# A nanobody against a Bacillus LXG domain-containing protein

The surface this nanobody covers is a helical face of an LXG domain-containing protein from Bacillus, where acidic and polar side chains lie among hydrophobic ones. The sequence shown may be just one domain of the protein.

Target: MGKQPLTEEQFSFVQQYVDLLTTIEEGFVYVINSFEDYSKTESDQMLSDIFAALYQVANVNETLQSIFADDIQEVIDRFETVAEQASQLNGFFNDQRMKEQVIKESLYPAFHAWAQEMEQVLAPYVRI

Starting nanobody: EVQLVESGGGLVQAGGSLRLSCVASGITLEDQPLAWYRQPPGNERDWVATIFKTMTRYADSVKGRFTVSRDNAKNTLYLQMNSLEPEDTATYYCWDFENLIWGQGTLVTVSS

Backbone model:
Amino acid sequence: MGKQPLTEEQFSFVQQYVDLLTTIEEGFVYVINSFEDYSKTESDQMLSDIFAALYQVANVNETLQSIFADDIQEVIDRFETVAEQASQLNGFFNDQRMKEQVIKESLYPAFHAWAQEMEQVLAPYVRI
Amino acid sequence: EVQLVESGGGLVQAGGSLRLSCVASGITLEDQPLAWYRQPPGNERDWVATIFKTMTRYADSVKGRFTVSRDNAKNTLYLQMNSLEPEDTATYYCWDFENLIWGQGTLVTVSS
């Protein structure tokens, strides 16, 4: 199913794409843990970095779509669900309770589910 | 025109340290994920480290020994390599994820 010859650049792109998703996952876990552990003082910066990373994912998804077809392309398109959840924070950046609720109950679950699907469909193209 | 230029490679003995630099022009490094890759002689390129904003990740083989960082004012990406081993011998490349381009590479040779 879907074995495509990729250039060296395309393999490296896919590998870094998957690594970026793992990086975002770790960032979300840090932020969510910070809601109940105030010794974690980098939470605001980490959340800002997560949003910058999600924006970068949106930017590079067009390149990823140009590499792949079939069912991988459908999973890429479901990133729209994650983007919709992220947009809910636009009006709440100074409302800590609403921010925590949206992140913990909507945004992170949507990202986690989508990222797991992406990692599964991209696994054949990631070395080691 | 986007260009990435690596430097800082050379011959070093096992256990030694080396710092690689990647100077970018035509892009702003702060705004995108950046990575180091390496290509051992006769092998394919392998991922080494990624940095985006304050977030970093490392390949298992280099964790604890290598540190990726950047200086946004100089538009430069760094790789600090400590406790070098002969298996670290490779040409090291910085990688521009958004534009899918490599630098020219810098050779690191670790002798036993």

Residues are numbered sequentially along each chain, not by an antibody scheme. Every structure and binding effect described here is predicted by computation, not measured. Each candidate carries replacements in the nanobody and is compared with the parent, the best design so far.

## CDR1 and CDR3

Q: What do D31S, L34F and F97K do together?

A: The candidate is predicted to bind far worse, and no reliable complex emerges. In the parent, D31 and L34 only graze the target, while F97 rests against target F13, Q16, Y17 and V60. A charged lysine probably suits that largely hydrophobic patch poorly, though its effect is not isolated.

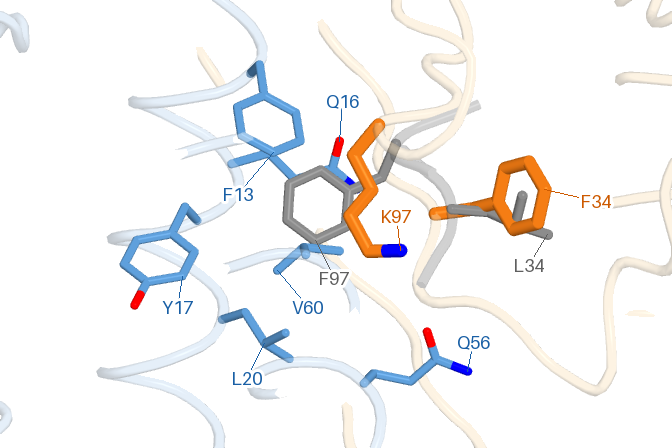
F97K and L34F near target F13, Q16, Y17 and V60, with old side chains gray, new ones orange and target residues blue. Here and below, any dashes link polar atoms that lie close in one sampled model; the text follows the consensus of the predictions, so the two can differ.

Q: How does Q32L fare with F97Y?

A: This pair is predicted to bind worse, with its placement uncertain. Q32 only brushes target Q56. Tyrosine keeps the ring at position 97 but adds a hydroxyl, which may be hard to accommodate near target F13 and V60. Either replacement could be responsible.

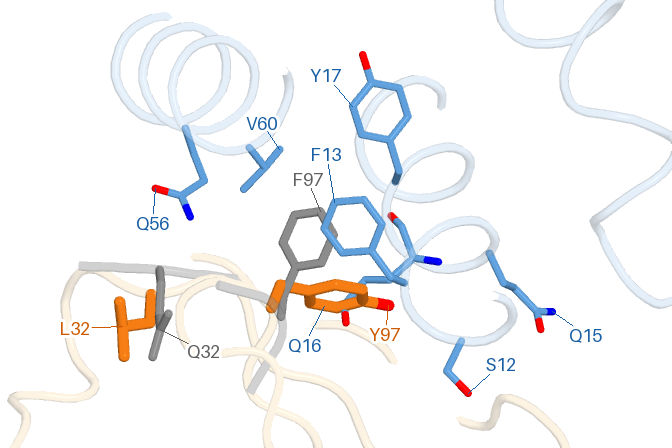
F97Y and Q32L laid onto the parent's pose, near target F13, Y17, Q56 and V60.

Q: What about D31S alone?

A: Predicted binding is about the same. Serine, like aspartate, hardly reaches target Q56, and elsewhere the nanobody's W95 loses its hydrogen bond to target Q16. D31S is therefore unlikely to explain the first candidate's result by itself. The starting design remains the parent.

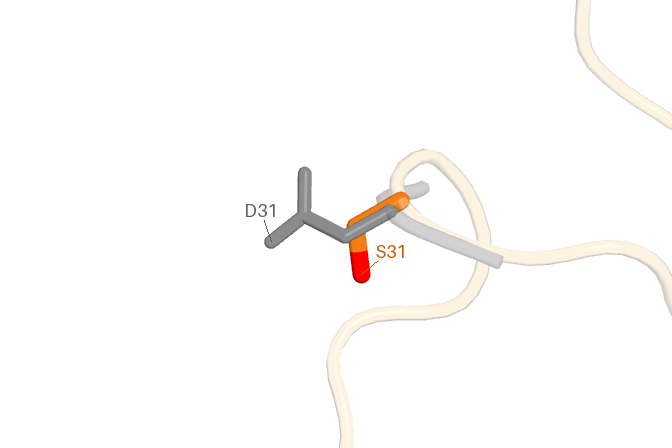
D31S, with no target residue near enough to be drawn.

## The loops across the helical face

Q: What happens with K53R, F97L and L100R?

A: The candidate is predicted to bind better and becomes the parent. In CDR2, K53 lay against target D49 and A52; arginine keeps those contacts and adds a salt bridge to D49 and a hydrogen bond to target S48. In CDR3, L97 retains target F13, Q16 and V60 but lets go of Y17. Where L100 touched only target F13, arginine also reaches T63 and forms a salt bridge with E9.

The CDR1 backbone gains hydrogen bonds to target Q16 and Q56, while the nanobody's W102 loses contact with E9. Pairing arginines with acidic residues is a plausible source of the gain, but the replacements share the credit.

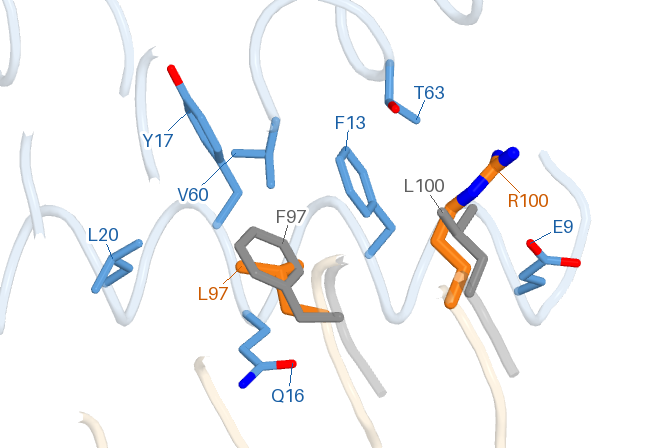
F97L and L100R among target E9, F13, Q16, V60 and T63.

Q: And if D31R is combined with F52L?

A: The prediction is for worse binding. Position 31 gives up its backbone hydrogen bond to target Q56 and just skims A52. F52 covered target A52, A53 and Q56, whereas leucine keeps A53 and shifts toward T23 and D49. CDR1 also loses its backbone hydrogen bonds to target Q16. New framework contacts with target Q16, D19 and R127 apparently do not compensate.

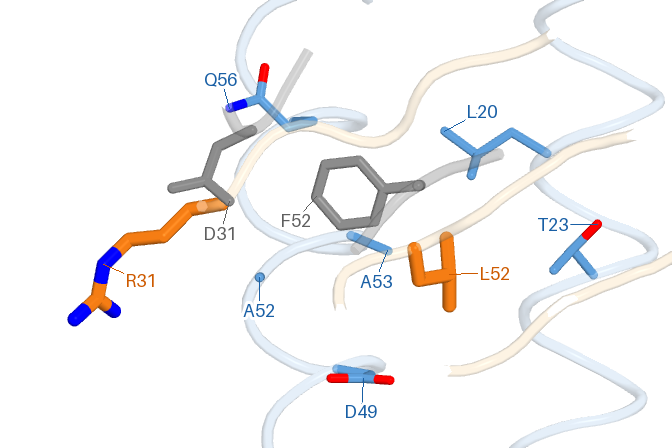
F52L and D31R near target T23, D49, A52, A53 and Q56.

Q: What comes of R53P with R100L?

A: Binding is predicted to be far worse, and the nanobody cannot be placed with confidence. The arginines that paired with target D49 and E9 are both gone. Leucine at 100 was tolerated in the starting design, so proline, which also constrains the backbone, is the likelier main cause.

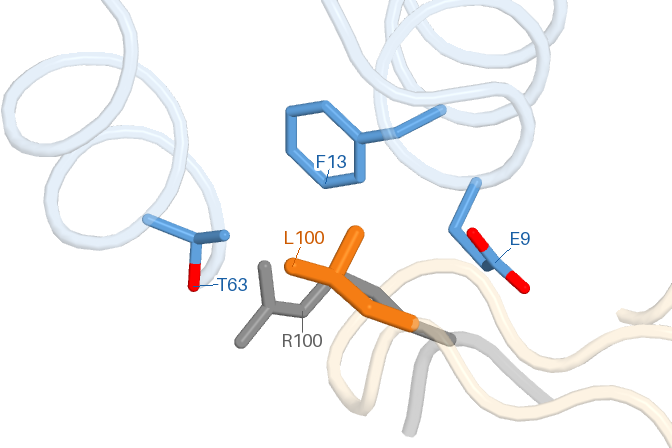
R100L beside target E9, F13 and T63.

Q: What is the effect of M55G?

A: It is predicted to bind far worse, leaving no dependable pose. M55 in CDR2 lies against target T23, M46 and D49. Glycine removes that side chain and loosens the backbone, so the result suggests that this spot needs filling.

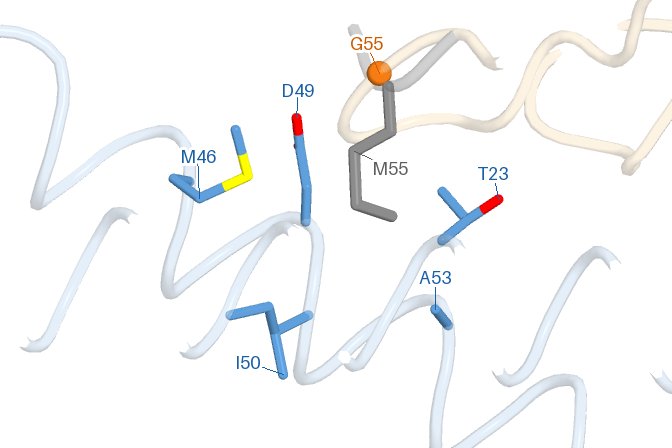
M55G laid onto the parent's pose, near target T23, M46 and D49.

Q: How does P33V compare?

A: This one is predicted to bind better, and it is carried forward. P33 in CDR1 touched target Q56 and made a backbone hydrogen bond to Q16. Valine loses that bond but nestles against target Q16, L20 and Q56. A compact hydrophobic side chain seems well matched to L20.

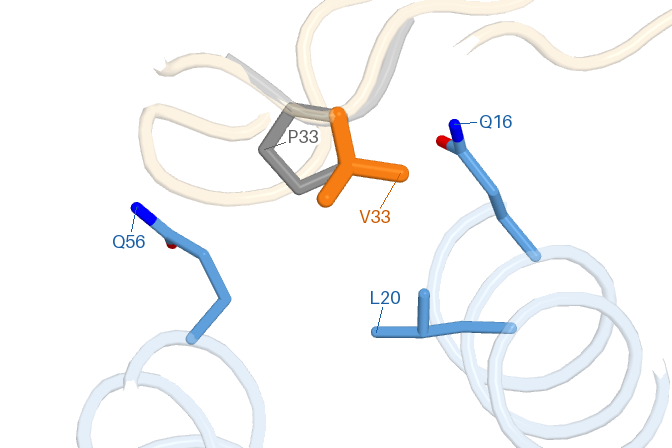
P33V beside target Q16, L20 and Q56.

Q: What follows from R53N, W95Y and L97I?

A: The trio is predicted to bind far worse, with no trustworthy arrangement on the target. Asparagine cannot form R53's salt bridge to target D49. Tyrosine is smaller than W95, which spans target E9, S12, F13 and Q16, and isoleucine branches closer to the backbone than L97, beside target F13 and V60. Any of these could matter.

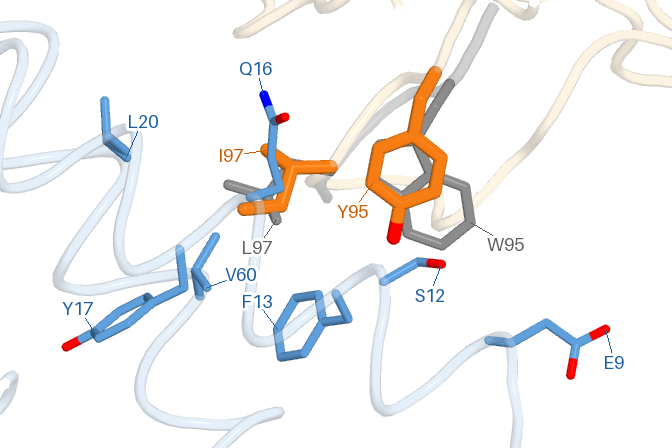
L97I and W95Y near target E9, S12, F13, Q16 and V60.

Q: How do V33T, M55V and R100S fare?

A: Far worse binding is predicted, and the pose is unresolved. Threonine puts a hydroxyl where V33 met target L20, valine has less reach than M55 toward target T23 and M46, and serine cannot replace R100's salt bridge with target E9. The blame cannot be divided among them.

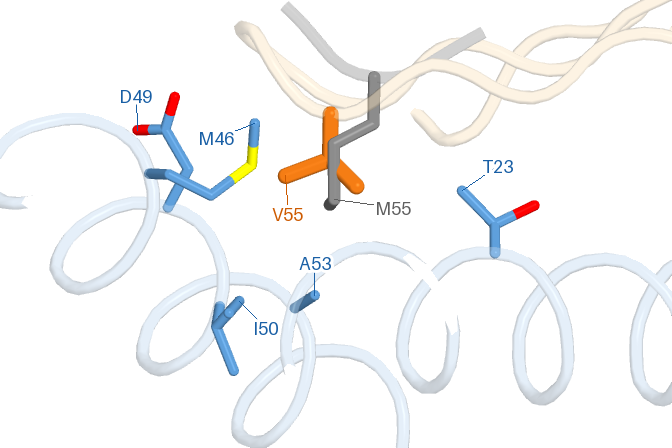
M55V near target T23, M46 and D49.

## CDR2 and its surroundings

Q: What does R53G do on its own?

A: The candidate is predicted to bind far worse. Glycine scarcely meets target D49, and the salt bridge, the hydrogen bond to target S48 and the contact with A52 all vanish. This is direct support for a substantial side chain at 53, although added backbone flexibility may contribute.

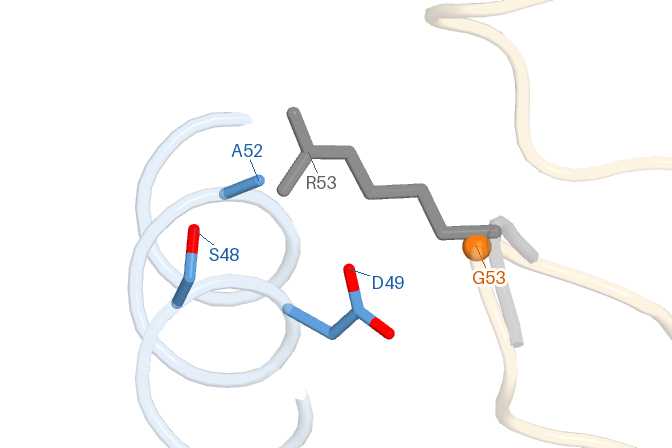
R53G beside target S48, D49 and A52.

Q: What about F52Y, T54I and M55I together?

A: They are predicted to bind far worse. Y52 keeps the phenylalanine's contacts and adds a hydrogen bond to the backbone of target A52, while I55 keeps the methionine's and adds target I50. I54 touches target Q45 and M46 and retains the backbone hydrogen bond to D49, but loses the one from threonine's hydroxyl. That loss may matter, yet the contacts alone do not explain so large a drop.

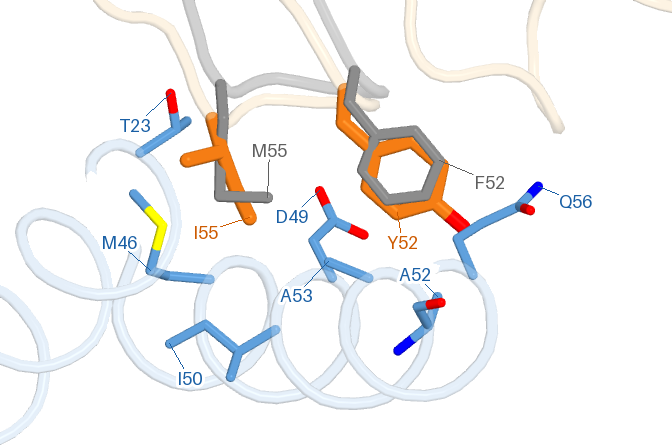
M55I and F52Y among target T23, M46, D49, I50, A52 and Q56.

Q: What happens when F52Y is paired with R57W?

A: Predicted binding is far worse, and no convincing complex forms. R57 makes salt bridges with target D19 and E26 and lies along T22 and T23. Bulky, neutral tryptophan cannot supply that charge, which is a likely cause, though the tyrosine at 52 may also play a part.

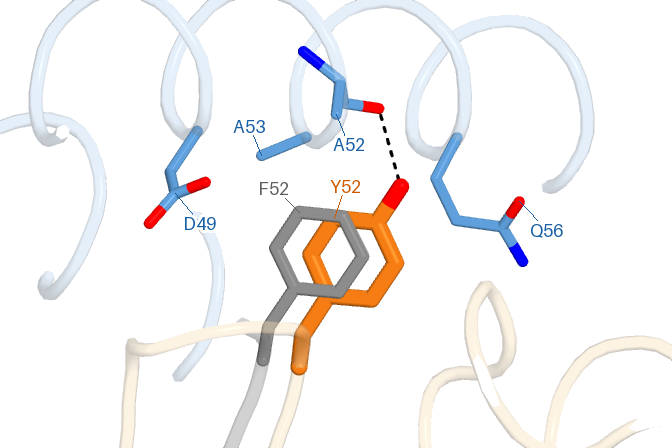
F52Y near target D49, A52, A53 and Q56.

Q: How do L34T, F52L and R53Y work out?

A: This candidate is predicted to bind far worse. Position 34 remains marginal to target Q16. Of the phenylalanine's partners, L52 keeps only target A53. Y53 still lies on target D49 and A52, but without the salt bridge or the hydrogen bond to S48. A new salt bridge from the nanobody's D46 to target R127 seems not to offset the thinner CDR2 interface.

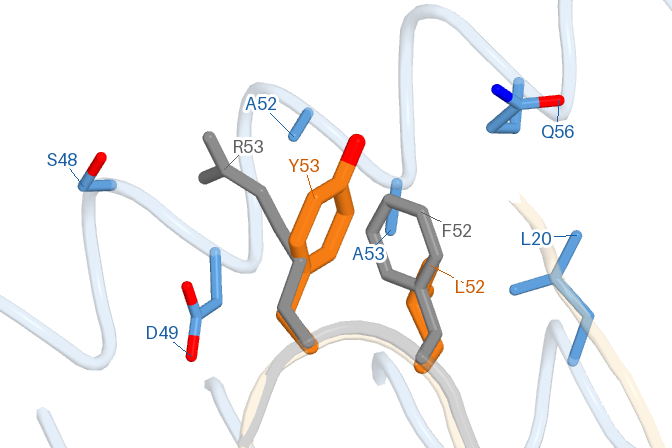
R53Y and F52L near target S48, D49, A52, A53 and Q56.

Q: What does T54D change?

A: It is predicted to bind worse. T54 hydrogen-bonds to target D49 through both backbone and side chain. Aspartate loses those bonds and sets a negative charge close to D49, where repulsion is the likely penalty.

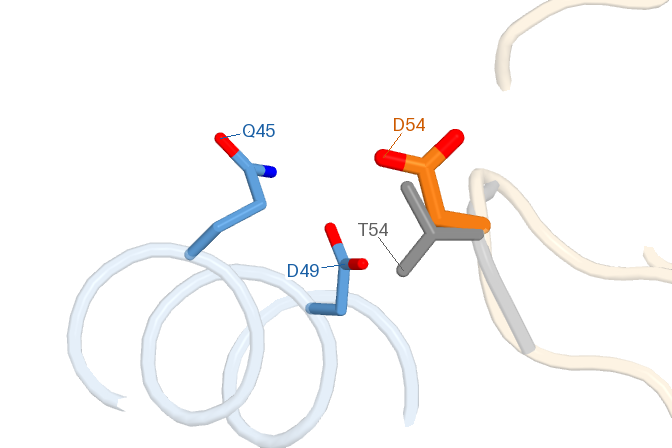
T54D beside target Q45 and D49.

## CDR2 and CDR3

Q: What is the result of M55F with E98Q?

A: The pair is predicted to bind better and is kept. F55 meets the same target residues as methionine, T23, M46 and D49, perhaps filling the space more fully. E98 barely reached target Q56, N59 and V60, whereas glutamine hydrogen-bonds to Q56 and removes a negative charge facing an acidic protein. The gain, which cannot be assigned to either alone, comes despite the loss of D31's backbone bond to target Q56, W95's contact with Q16 and L97's with V60.

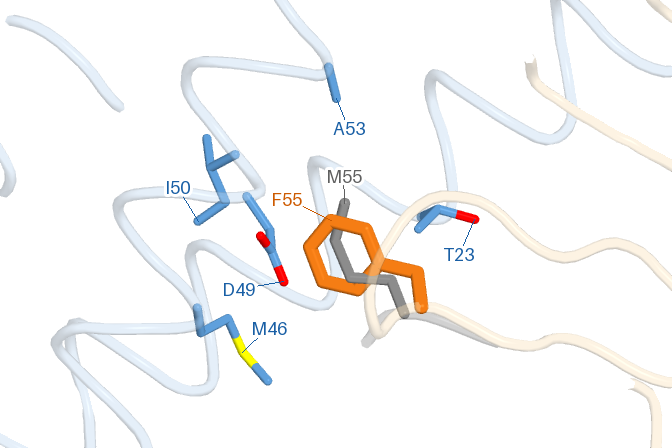
M55F near target T23, M46 and D49.

## The whole interface

That last candidate is the best overall, carrying P33V, K53R, M55F, F97L, E98Q and L100R. It is predicted to bind far better than the starting design, and its modelled interface is confident.

Final nanobody: EVQLVESGGGLVQAGGSLRLSCVASGITLEDQVLAWYRQPPGNERDWVATIFRTFTRYADSVKGRFTVSRDNAKNTLYLQMNSLEPEDTATYYCWDLQNRIWGQGTLVTVSS

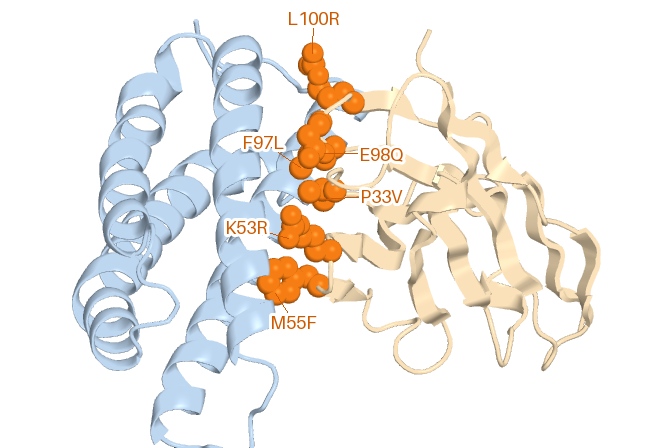
The final complex, with the target pale blue, the nanobody pale orange and the side chains that differ from the start as orange spheres.

The predictions favor positive charges opposite the target's acidic residues: the nanobody's R53 at D49, R57 at D19 and E26, and R100 at E9. Of these, only R53 is tested alone. Framework R45 also pairs with target E8 in the final model. Neutral hydrogen-bonding side chains complete the polar contacts, with T54 at target D49, Q98 at Q56, and Y37 and T50 at Q16.

Among these polar contacts, the predictions favor hydrophobic side chains of the appropriate shape: V33 on target L20, F52 over A52 and A53, a large residue such as F55 against T23 and M46, and W95 and L97 around F13.

They argue against glycine at 53 or 55 and against a negative charge at 54. With less certainty, because these changes come only in combinations, they also disfavor other uncharged residues at 53, removing the arginine at 57 or 100, valine or isoleucine at 55, leucine or tyrosine at 52, and lysine or tyrosine at 97.